Nanobody mutations against a DUF1488 domain-containing protein

The target is a DUF1488 domain-containing protein from Hyphomicrobiales.

Target sequence: MTIQFPNESRYYDAALHAVRFPGHDGAMDAPFFVDEDALKQIQPGTGSDEAGLLDAFDLSREKIHTAAARV

Starting nanobody, numbered sequentially along the chain: QVQLVESGGGSAQPGGSLRLSCAVSGSIFGSFSAGWFRQAPGKQRELVARIESTTGIKNYADSVKGRFTISRDNGWNTVYLQSNSLKPEDSAVYYCNVKIDFVGGLVSLHYWGQGTQVTVSS

Modelled complex:
Amino acid sequence: MTIQFPNESRYYDAALHAVRFPGHDGAMDAPFFVDEDALKQIQPGTGSDEAGLLDAFDLSREKIHTAAARV
Amino acid sequence: QVQLVESGGGSAQPGGSLRLSCAVSGSIFGSFSAGWFRQAPGKQRELVARIESTTGIKNYADSVKGRFTISRDNGWNTVYLQSNSLKPEDSAVYYCNVKIDFVGGLVSLHYWGQGTQVTVSS
């Protein structure tokens, strides 16, 4: 089953230091996460604050969604 | 899916001990970590301890180092938090967490239990 990402929203999760984004498997939504370390690997120089992590996610959205679809 | 149920919470005196347990049901494949978070009223949920499945490396919040020990059984059916030398500031709802990593850790899923209350009298 391939996960799709029709909902392009994303949210900063302070407790996890991660960006949460919804994926859909045809039946229900599931919350996926990309943590700070992973975002800094794909977007070097990313700030550690909420705005920096959200910007890094937005710049790498297609790469992240493609990777998550294989879950 | 993964289901988590915490137990072992309750009341303690300062300097006392509690052992928290997290029953893990469901199938976990690949790289993951298990851990404990806590949340006191009016505060952000914070990491207390985590143990990595592949490396066995344990990490603790500075506020609990030397007092709390995370462990698990061989099959990862139960994750424990041995909480010694308890202080009033340790009072919180404690949550079990499992983080399952995919694509070399780029993307993850998180599972949470319902929480168990720990109250240390002042």

Nothing here is measured in the lab: the structures are computed, and each effect is judged from the predicted interface.

Variant 1. Phe102→Val, Leu106→Val and Ser108→Asp, all in the binder's CDR3, are predicted to be very damaging. In the parent sequence, Phe102 rests on target Val71, Leu106 lies against helical Ile42, and Ser108 forms a backbone-to-backbone hydrogen bond with Phe33 in a target strand. The variant has no reliable docked structure. Shortening two hydrophobic side chains while adding a charge may be too much at once.

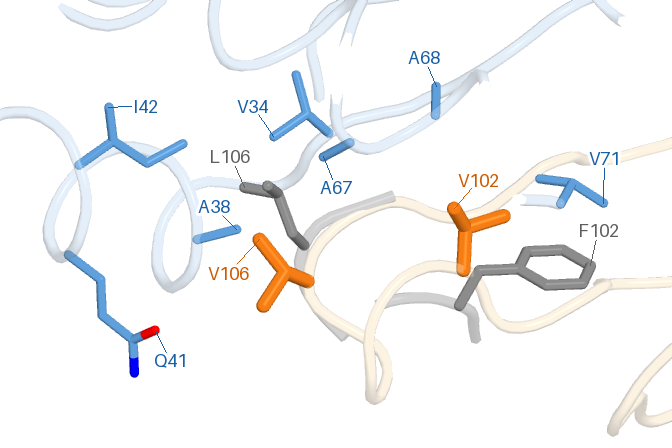
Leu106→Val and Phe102→Val near target Ala38, Ile42 and Val71, with old side chains gray, new ones orange and target residues blue. In every panel, a dashed line is a polar contact in that particular model; a bond that most other predictions lack is treated as absent in the text.

Variant 2. With Val103→Tyr and Val107→Ala in CDR3, predicted binding is sharply reduced. Val103 normally touches Ala67 on a target helix, while Val107 sits between the target's strand residue Phe32 and helix residue Ala68. No dependable complex emerges. Alanine may leave that space underfilled, and tyrosine may be too bulky beside the helix.

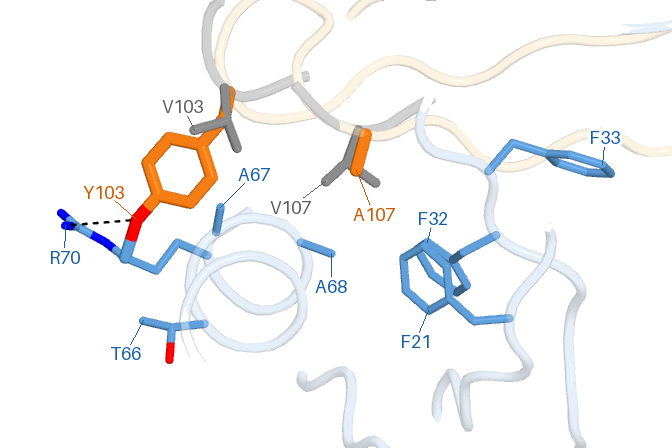
Val103→Tyr and Val107→Ala with target Phe32, Ala67 and Ala68.

Variant 3. Leu106→Val and Val107→Leu together are predicted to be highly damaging. The parent's contacts at these positions, with target Ile42, Phe32 and Ala68, give way to an uncertain placement of the binder. The exchange leaves the loop's composition unchanged, which suggests that side-chain shape at each position matters beyond overall hydrophobicity.

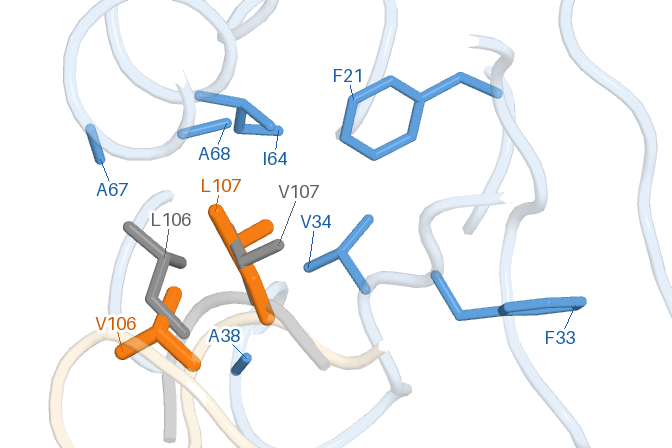
Val107→Leu and Leu106→Val among target Phe21, Val34, Ala38 and Ala68.

Variant 4. The CDR3 mutations Leu106→Phe, Ser108→Asn and His110→Asp greatly reduce predicted binding. In the parent sequence, His110 lies against target Leu16 and Phe33, extending the interface beyond the contacts of Leu106 and Ser108. The variant cannot be placed with confidence. Aspartate is a poor chemical match for those nonpolar neighbors, though its share of the loss is unknown.

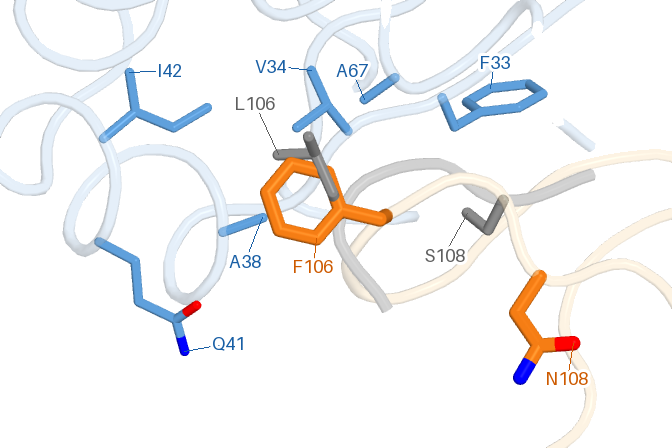
Leu106→Phe and Ser108→Asn beside target Phe33, Ala38 and Ile42.

Variant 5. Phe102→Leu, Ser108→Gly and Leu109→Met are predicted to do severe damage. The original residues meet target Val71, Phe33 and Phe32, respectively, and no trustworthy model shows what replaces those contacts. Leucine and methionine preserve hydrophobic character. Glycine can still make a backbone hydrogen bond, but its flexibility could loosen the segment that pairs with the target strand.

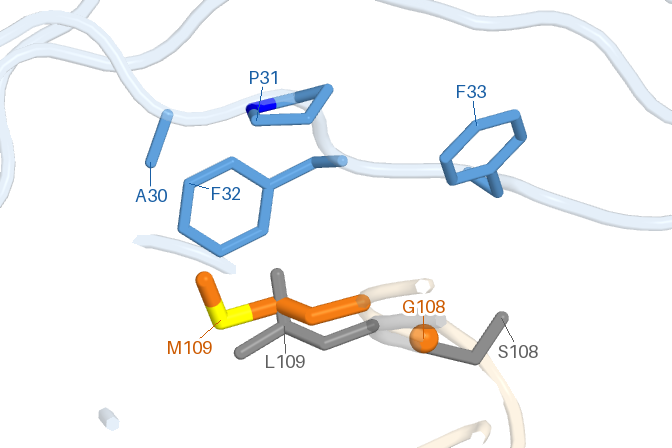
Ser108→Gly and Leu109→Met along target Pro31, Phe32 and Phe33.

Variant 6. For Phe102→Ser with Leu106→Val, predicted binding falls steeply. The parent uses these side chains to cover target Val71 and Ile42, whereas the variant finds no convincing orientation. Both mutations remove nonpolar surface, a plausible cause. Leu106→Val also appears in variants 1 and 3, but always with other mutations, so it cannot be singled out.

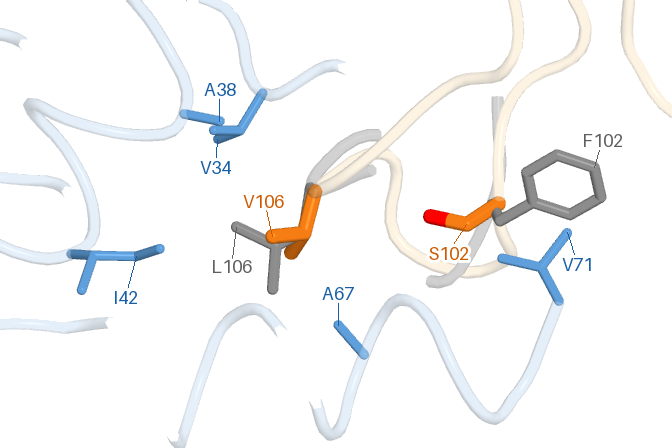
Leu106→Val and Phe102→Ser near target Ala38, Ile42 and Val71.

Variant 7. Val103→Ile and Gly105→Ile, both in CDR3, are predicted to be strongly damaging. Before mutation, Val103 contacts target Ala67 and Gly105 only grazes target Ala38; afterward, the docking is unreliable. Glycine permits backbone angles that a branched residue resists, so the loop may need it for its shape despite the slight contact.

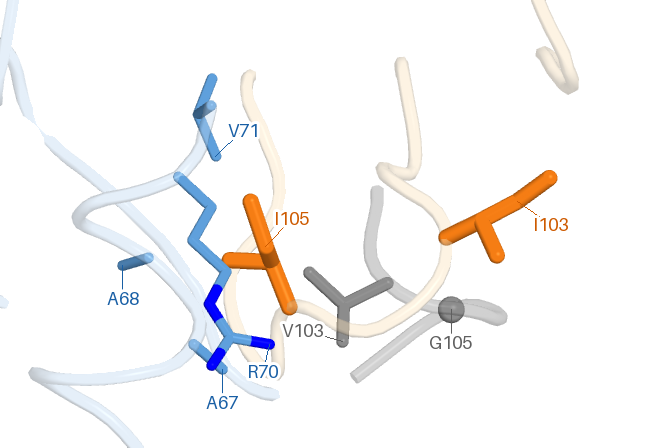
Gly105→Ile and Val103→Ile laid onto the parent's pose, with target Ala67, Ala68, Arg70 and Val71.

Variant 8. Pairing Leu106→Ile with Val107→Met leaves predicted binding much reduced. The parent's packing against target Ile42, Phe32 and Ala68 has no credible counterpart in the variant. Both mutations look conservative, but isoleucine moves a branch next to the backbone at 106, and methionine removes one at 107. As in variant 3, shape may be the issue.

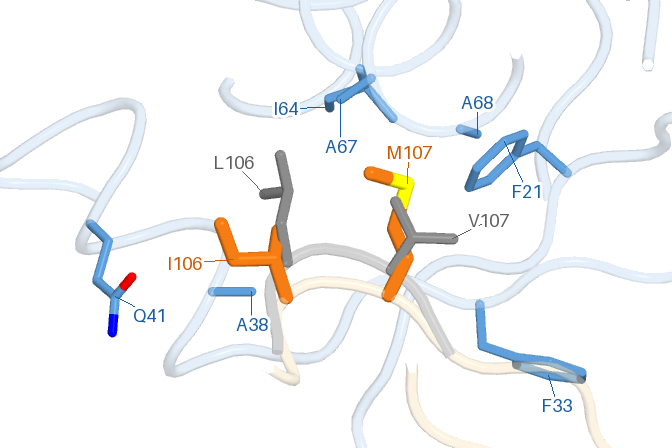
Val107→Met and Leu106→Ile among target Phe21, Ala38, Ile64 and Ala68.

Variant 9. Ser108→Asn and His110→Tyr carry a large predicted penalty. Both parent residues engage target Phe33, serine through its backbone and histidine by packing, with His110 also reaching Leu16. The new binding geometry is unresolved. Tyrosine retains a ring but may be too large here, or asparagine may disturb the strand pairing.

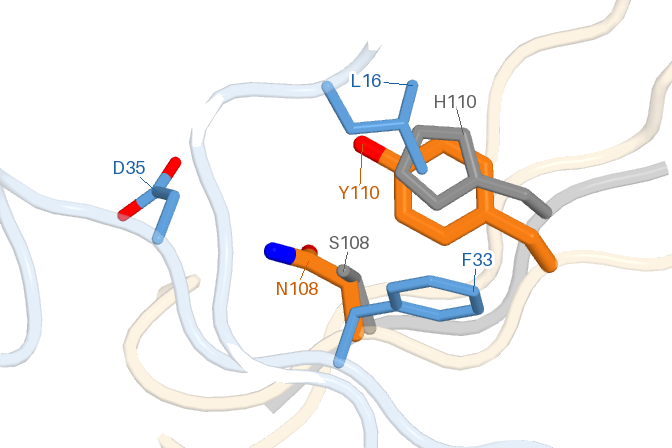
His110→Tyr and Ser108→Asn with target Leu16, Phe33 and Asp35.

Variant 10. Lys99→Arg and Leu109→Pro in CDR3 are predicted to be severely damaging. In the parent sequence, Lys99 forms a salt bridge with target Asp35 and Leu109 leans on target Phe32. The variant yields no dependable structure of the complex. Arginine keeps the positive charge, so proline is the likelier suspect: it constrains the backbone immediately after the hydrogen-bonded Ser108.

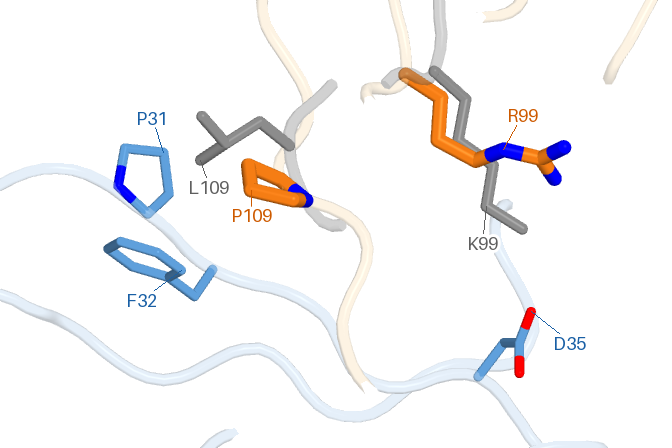
Leu109→Pro and Lys99→Arg beside target Pro31, Phe32 and Asp35.

Variant 11. Combining Phe102→Pro and Ser108→Asp reduces predicted binding drastically. Neither the packing on target Val71 nor the backbone bond to target Phe33 can be confirmed, because the binder's position becomes uncertain. Proline could bend CDR3 differently, while aspartate places a negative charge near the target's own Asp35.

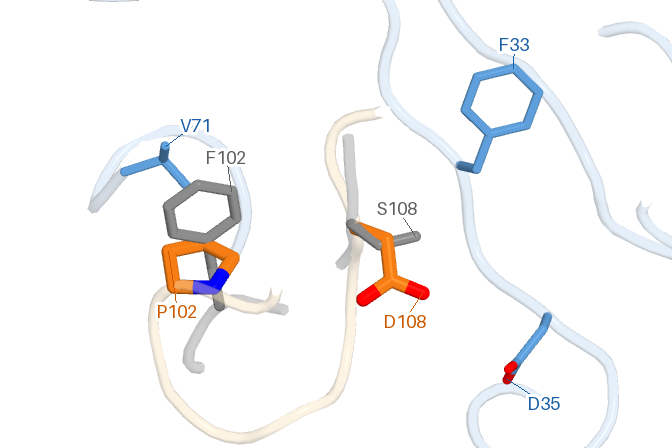
Ser108→Asp and Phe102→Pro with target Phe33, Asp35 and Val71.

Variant 12. Gly105→Gln with Ser108→Gly is predicted to be very damaging. The parent has only a glancing contact from Gly105 to target Ala38, alongside the Ser108 backbone bond, and the variant docks without confidence. The mutations effectively move a glycine along CDR3, perhaps stiffening a place that must bend and loosening one that must stay extended.

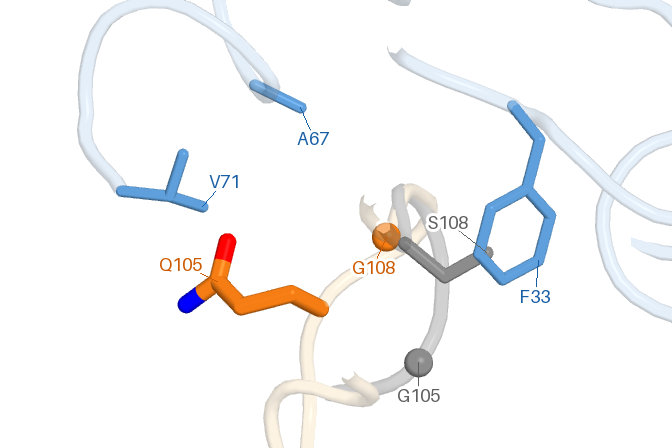
Ser108→Gly and Gly105→Gln near target Phe33, Ala67 and Val71.

Variant 13. Phe102→Tyr, Leu106→Glu and Leu109→Arg reduce predicted binding. Tyr102 keeps the contact with target Val71. Arg109 still lies on target Phe32 and adds a hydrogen bond to the backbone of Pro31. Glu106, however, only brushes target Ile42 and nearby residues, including Ala38 and Asp35, and binder Val103 loses its packing on Ala67. A carboxylate in mostly nonpolar surroundings probably costs more than the new bond provides. The starting design remains the parent sequence.

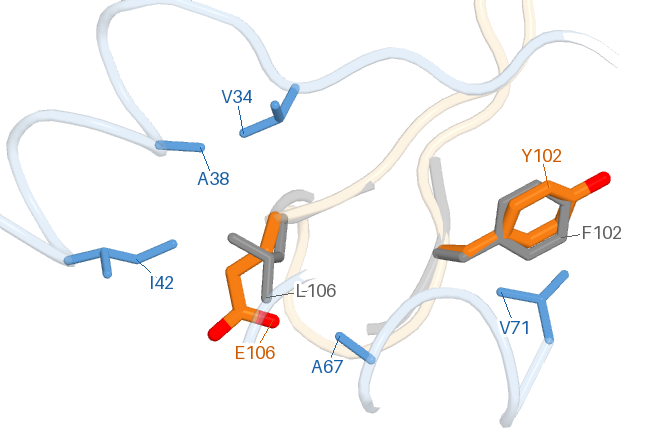
Leu106→Glu and Phe102→Tyr with target Val34, Ala38, Ile42 and Val71.

Variant 14. With Val103→Met and Ser108→Lys, the predicted damage is large. The parent's contacts with target Ala67 and Phe33 are replaced by no well-defined interface. Lysine might seem a good partner for nearby target Asp35, but binder Lys99 already pairs with it. Either longer side chain could crowd the loop against the target.

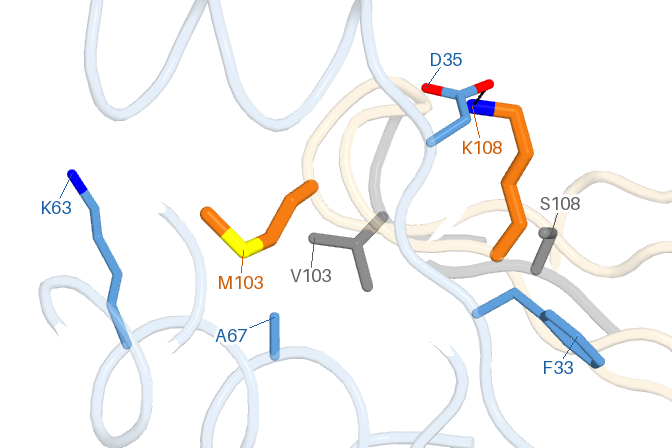
Ser108→Lys and Val103→Met with target Phe33, Asp35, Lys63 and Ala67.

Variant 15. Phe29→Ser in CDR1 and Val107→Ile in CDR3 are predicted to be advantageous. Ile107 retains valine's contacts with target Phe32 and Ala68 and extends to Ala67 and Val71, although framework Arg45 loses its contact with target Ala15. Binder position 29 has no lasting target contact either way. Unlike leucine or methionine, isoleucine keeps valine's branch next to the backbone while adding a carbon, which may fill the space better. An indirect contribution from Ser29 remains possible. Both mutations enter the parent sequence.

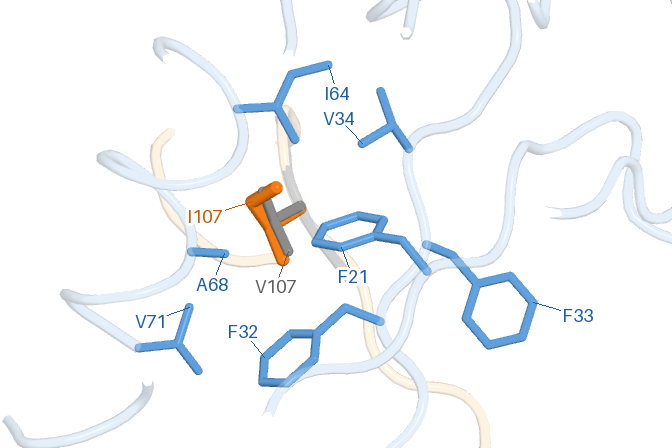
Val107→Ile among target Phe21, Phe32, Ala68 and Val71.

Variant 16. With the binder's Ala34→Val in CDR1 and Leu109→Ser in CDR3, predicted binding is improved. Leu109 rests on target Phe32, whereas Ser109 merely skims Pro31, Phe32 and Phe33. Binder position 34 makes no stable contact with the target before or after. The contacts do not explain the gain, but they suggest that a large hydrophobic residue at 109 is dispensable. Both mutations are carried forward.

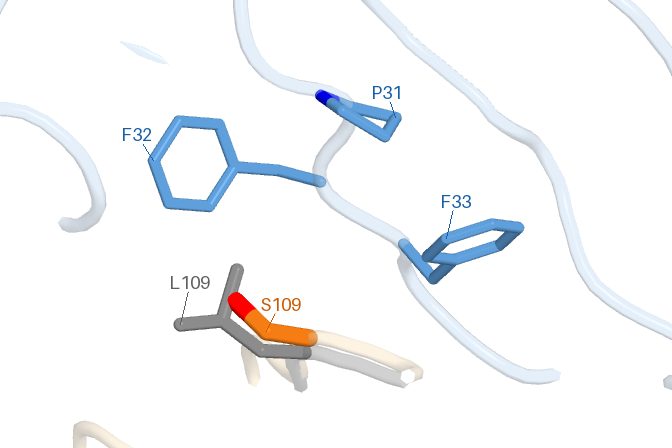
Leu109→Ser beside target Pro31, Phe32 and Phe33.

Variant 17. Ile28→Leu in CDR1, with Phe102→Leu and Val103→Ala in CDR3, improves predicted binding. Leu102 holds on to target Val71 and also reaches Phe32. Ala103 trades valine's packing on target Ala67 for light contact with Ala67 and Val71, while binder position 28 still has no steady contact. The smaller pair may let the loop settle closer. Phe102→Leu also occurs in variant 5, so its value may depend on the accompanying residues. All three mutations join the parent sequence.

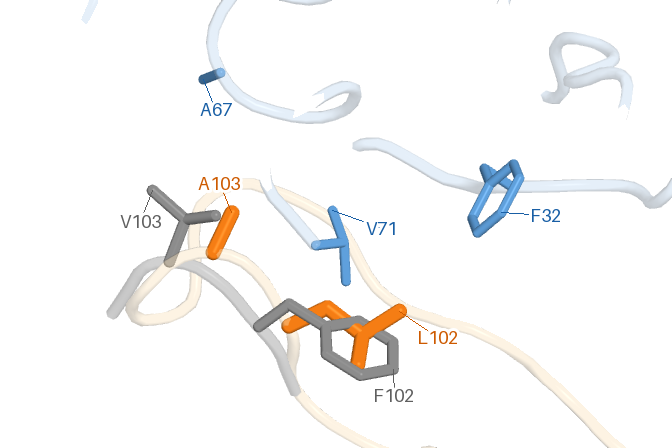
Phe102→Leu and Val103→Ala with target Phe32, Ala67 and Val71.

Variant 18. Leu102→Arg and Leu106→Phe are predicted to be damaging. Arg102 stays against target Val71 but loses Phe32. Phe106 keeps target Ile42 and spreads onto the helical residues Ala38, Ile64 and Ala67. Broader contact therefore does not guarantee a better prediction: the charge at 102 may suit its nonpolar site poorly, or the ring at 106 may fit too tightly. Neither mutation is kept.

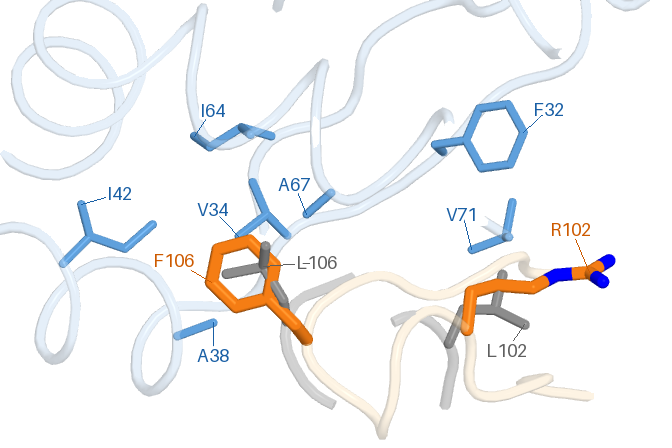
Leu106→Phe and Leu102→Arg with target Phe32, Ala38, Ile42, Ile64 and Val71.

The best design is variant 17, which carries Ile28→Leu, Phe29→Ser, Ala34→Val, Phe102→Leu, Val103→Ala, Val107→Ile and Leu109→Ser. Its predicted binding is greatly improved over the start, and its interface is modelled with confidence.

Final sequence: QVQLVESGGGSAQPGGSLRLSCAVSGSLSGSFSVGWFRQAPGKQRELVARIESTTGIKNYADSVKGRFTISRDNGWNTVYLQSNSLKPEDSAVYYCNVKIDLAGGLISSHYWGQGTQVTVSS

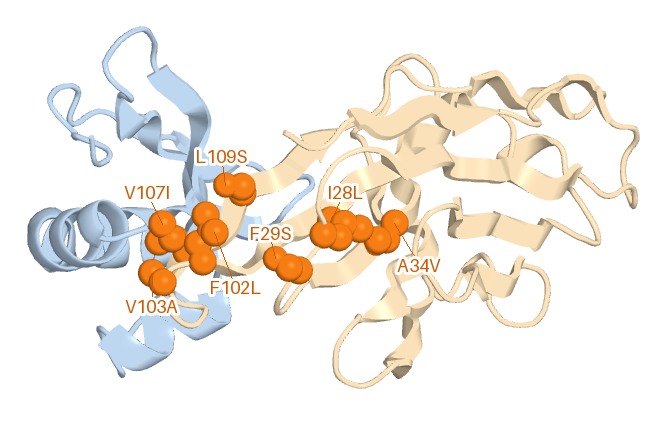
The whole final complex, with the target pale blue, the binder pale orange and side chains that differ from the start as orange spheres.

The predictions favor a CDR3 that pairs with the target strand and fits medium-sized aliphatic side chains against the neighboring nonpolar surface. In the final model, binder Leu102 covers target Phe32 and Val71, Leu106 meets Ile42, and Ile107 packs against Phe21, Phe32 and Ala68. Binder Ser108 supplies the backbone bond to target Phe33, Lys99 supplies the positive charge for Asp35, and His110 rests on Leu16 and Phe33. From the framework, Phe37 and Trp112 also contact target Leu16, and Arg45 again reaches Ala15.

Small residues suffice at binder positions 103 and 109. The predictions favor keeping Gly105, Leu106, Ser108 and His110, since every variant that replaces one fares worse. They argue against enlarging 103, losing the branch next to the backbone at 107, placing charges at 102 or 106, and putting proline at 102 or 109. Because every variant combines mutations, these preferences are inferences about individual positions.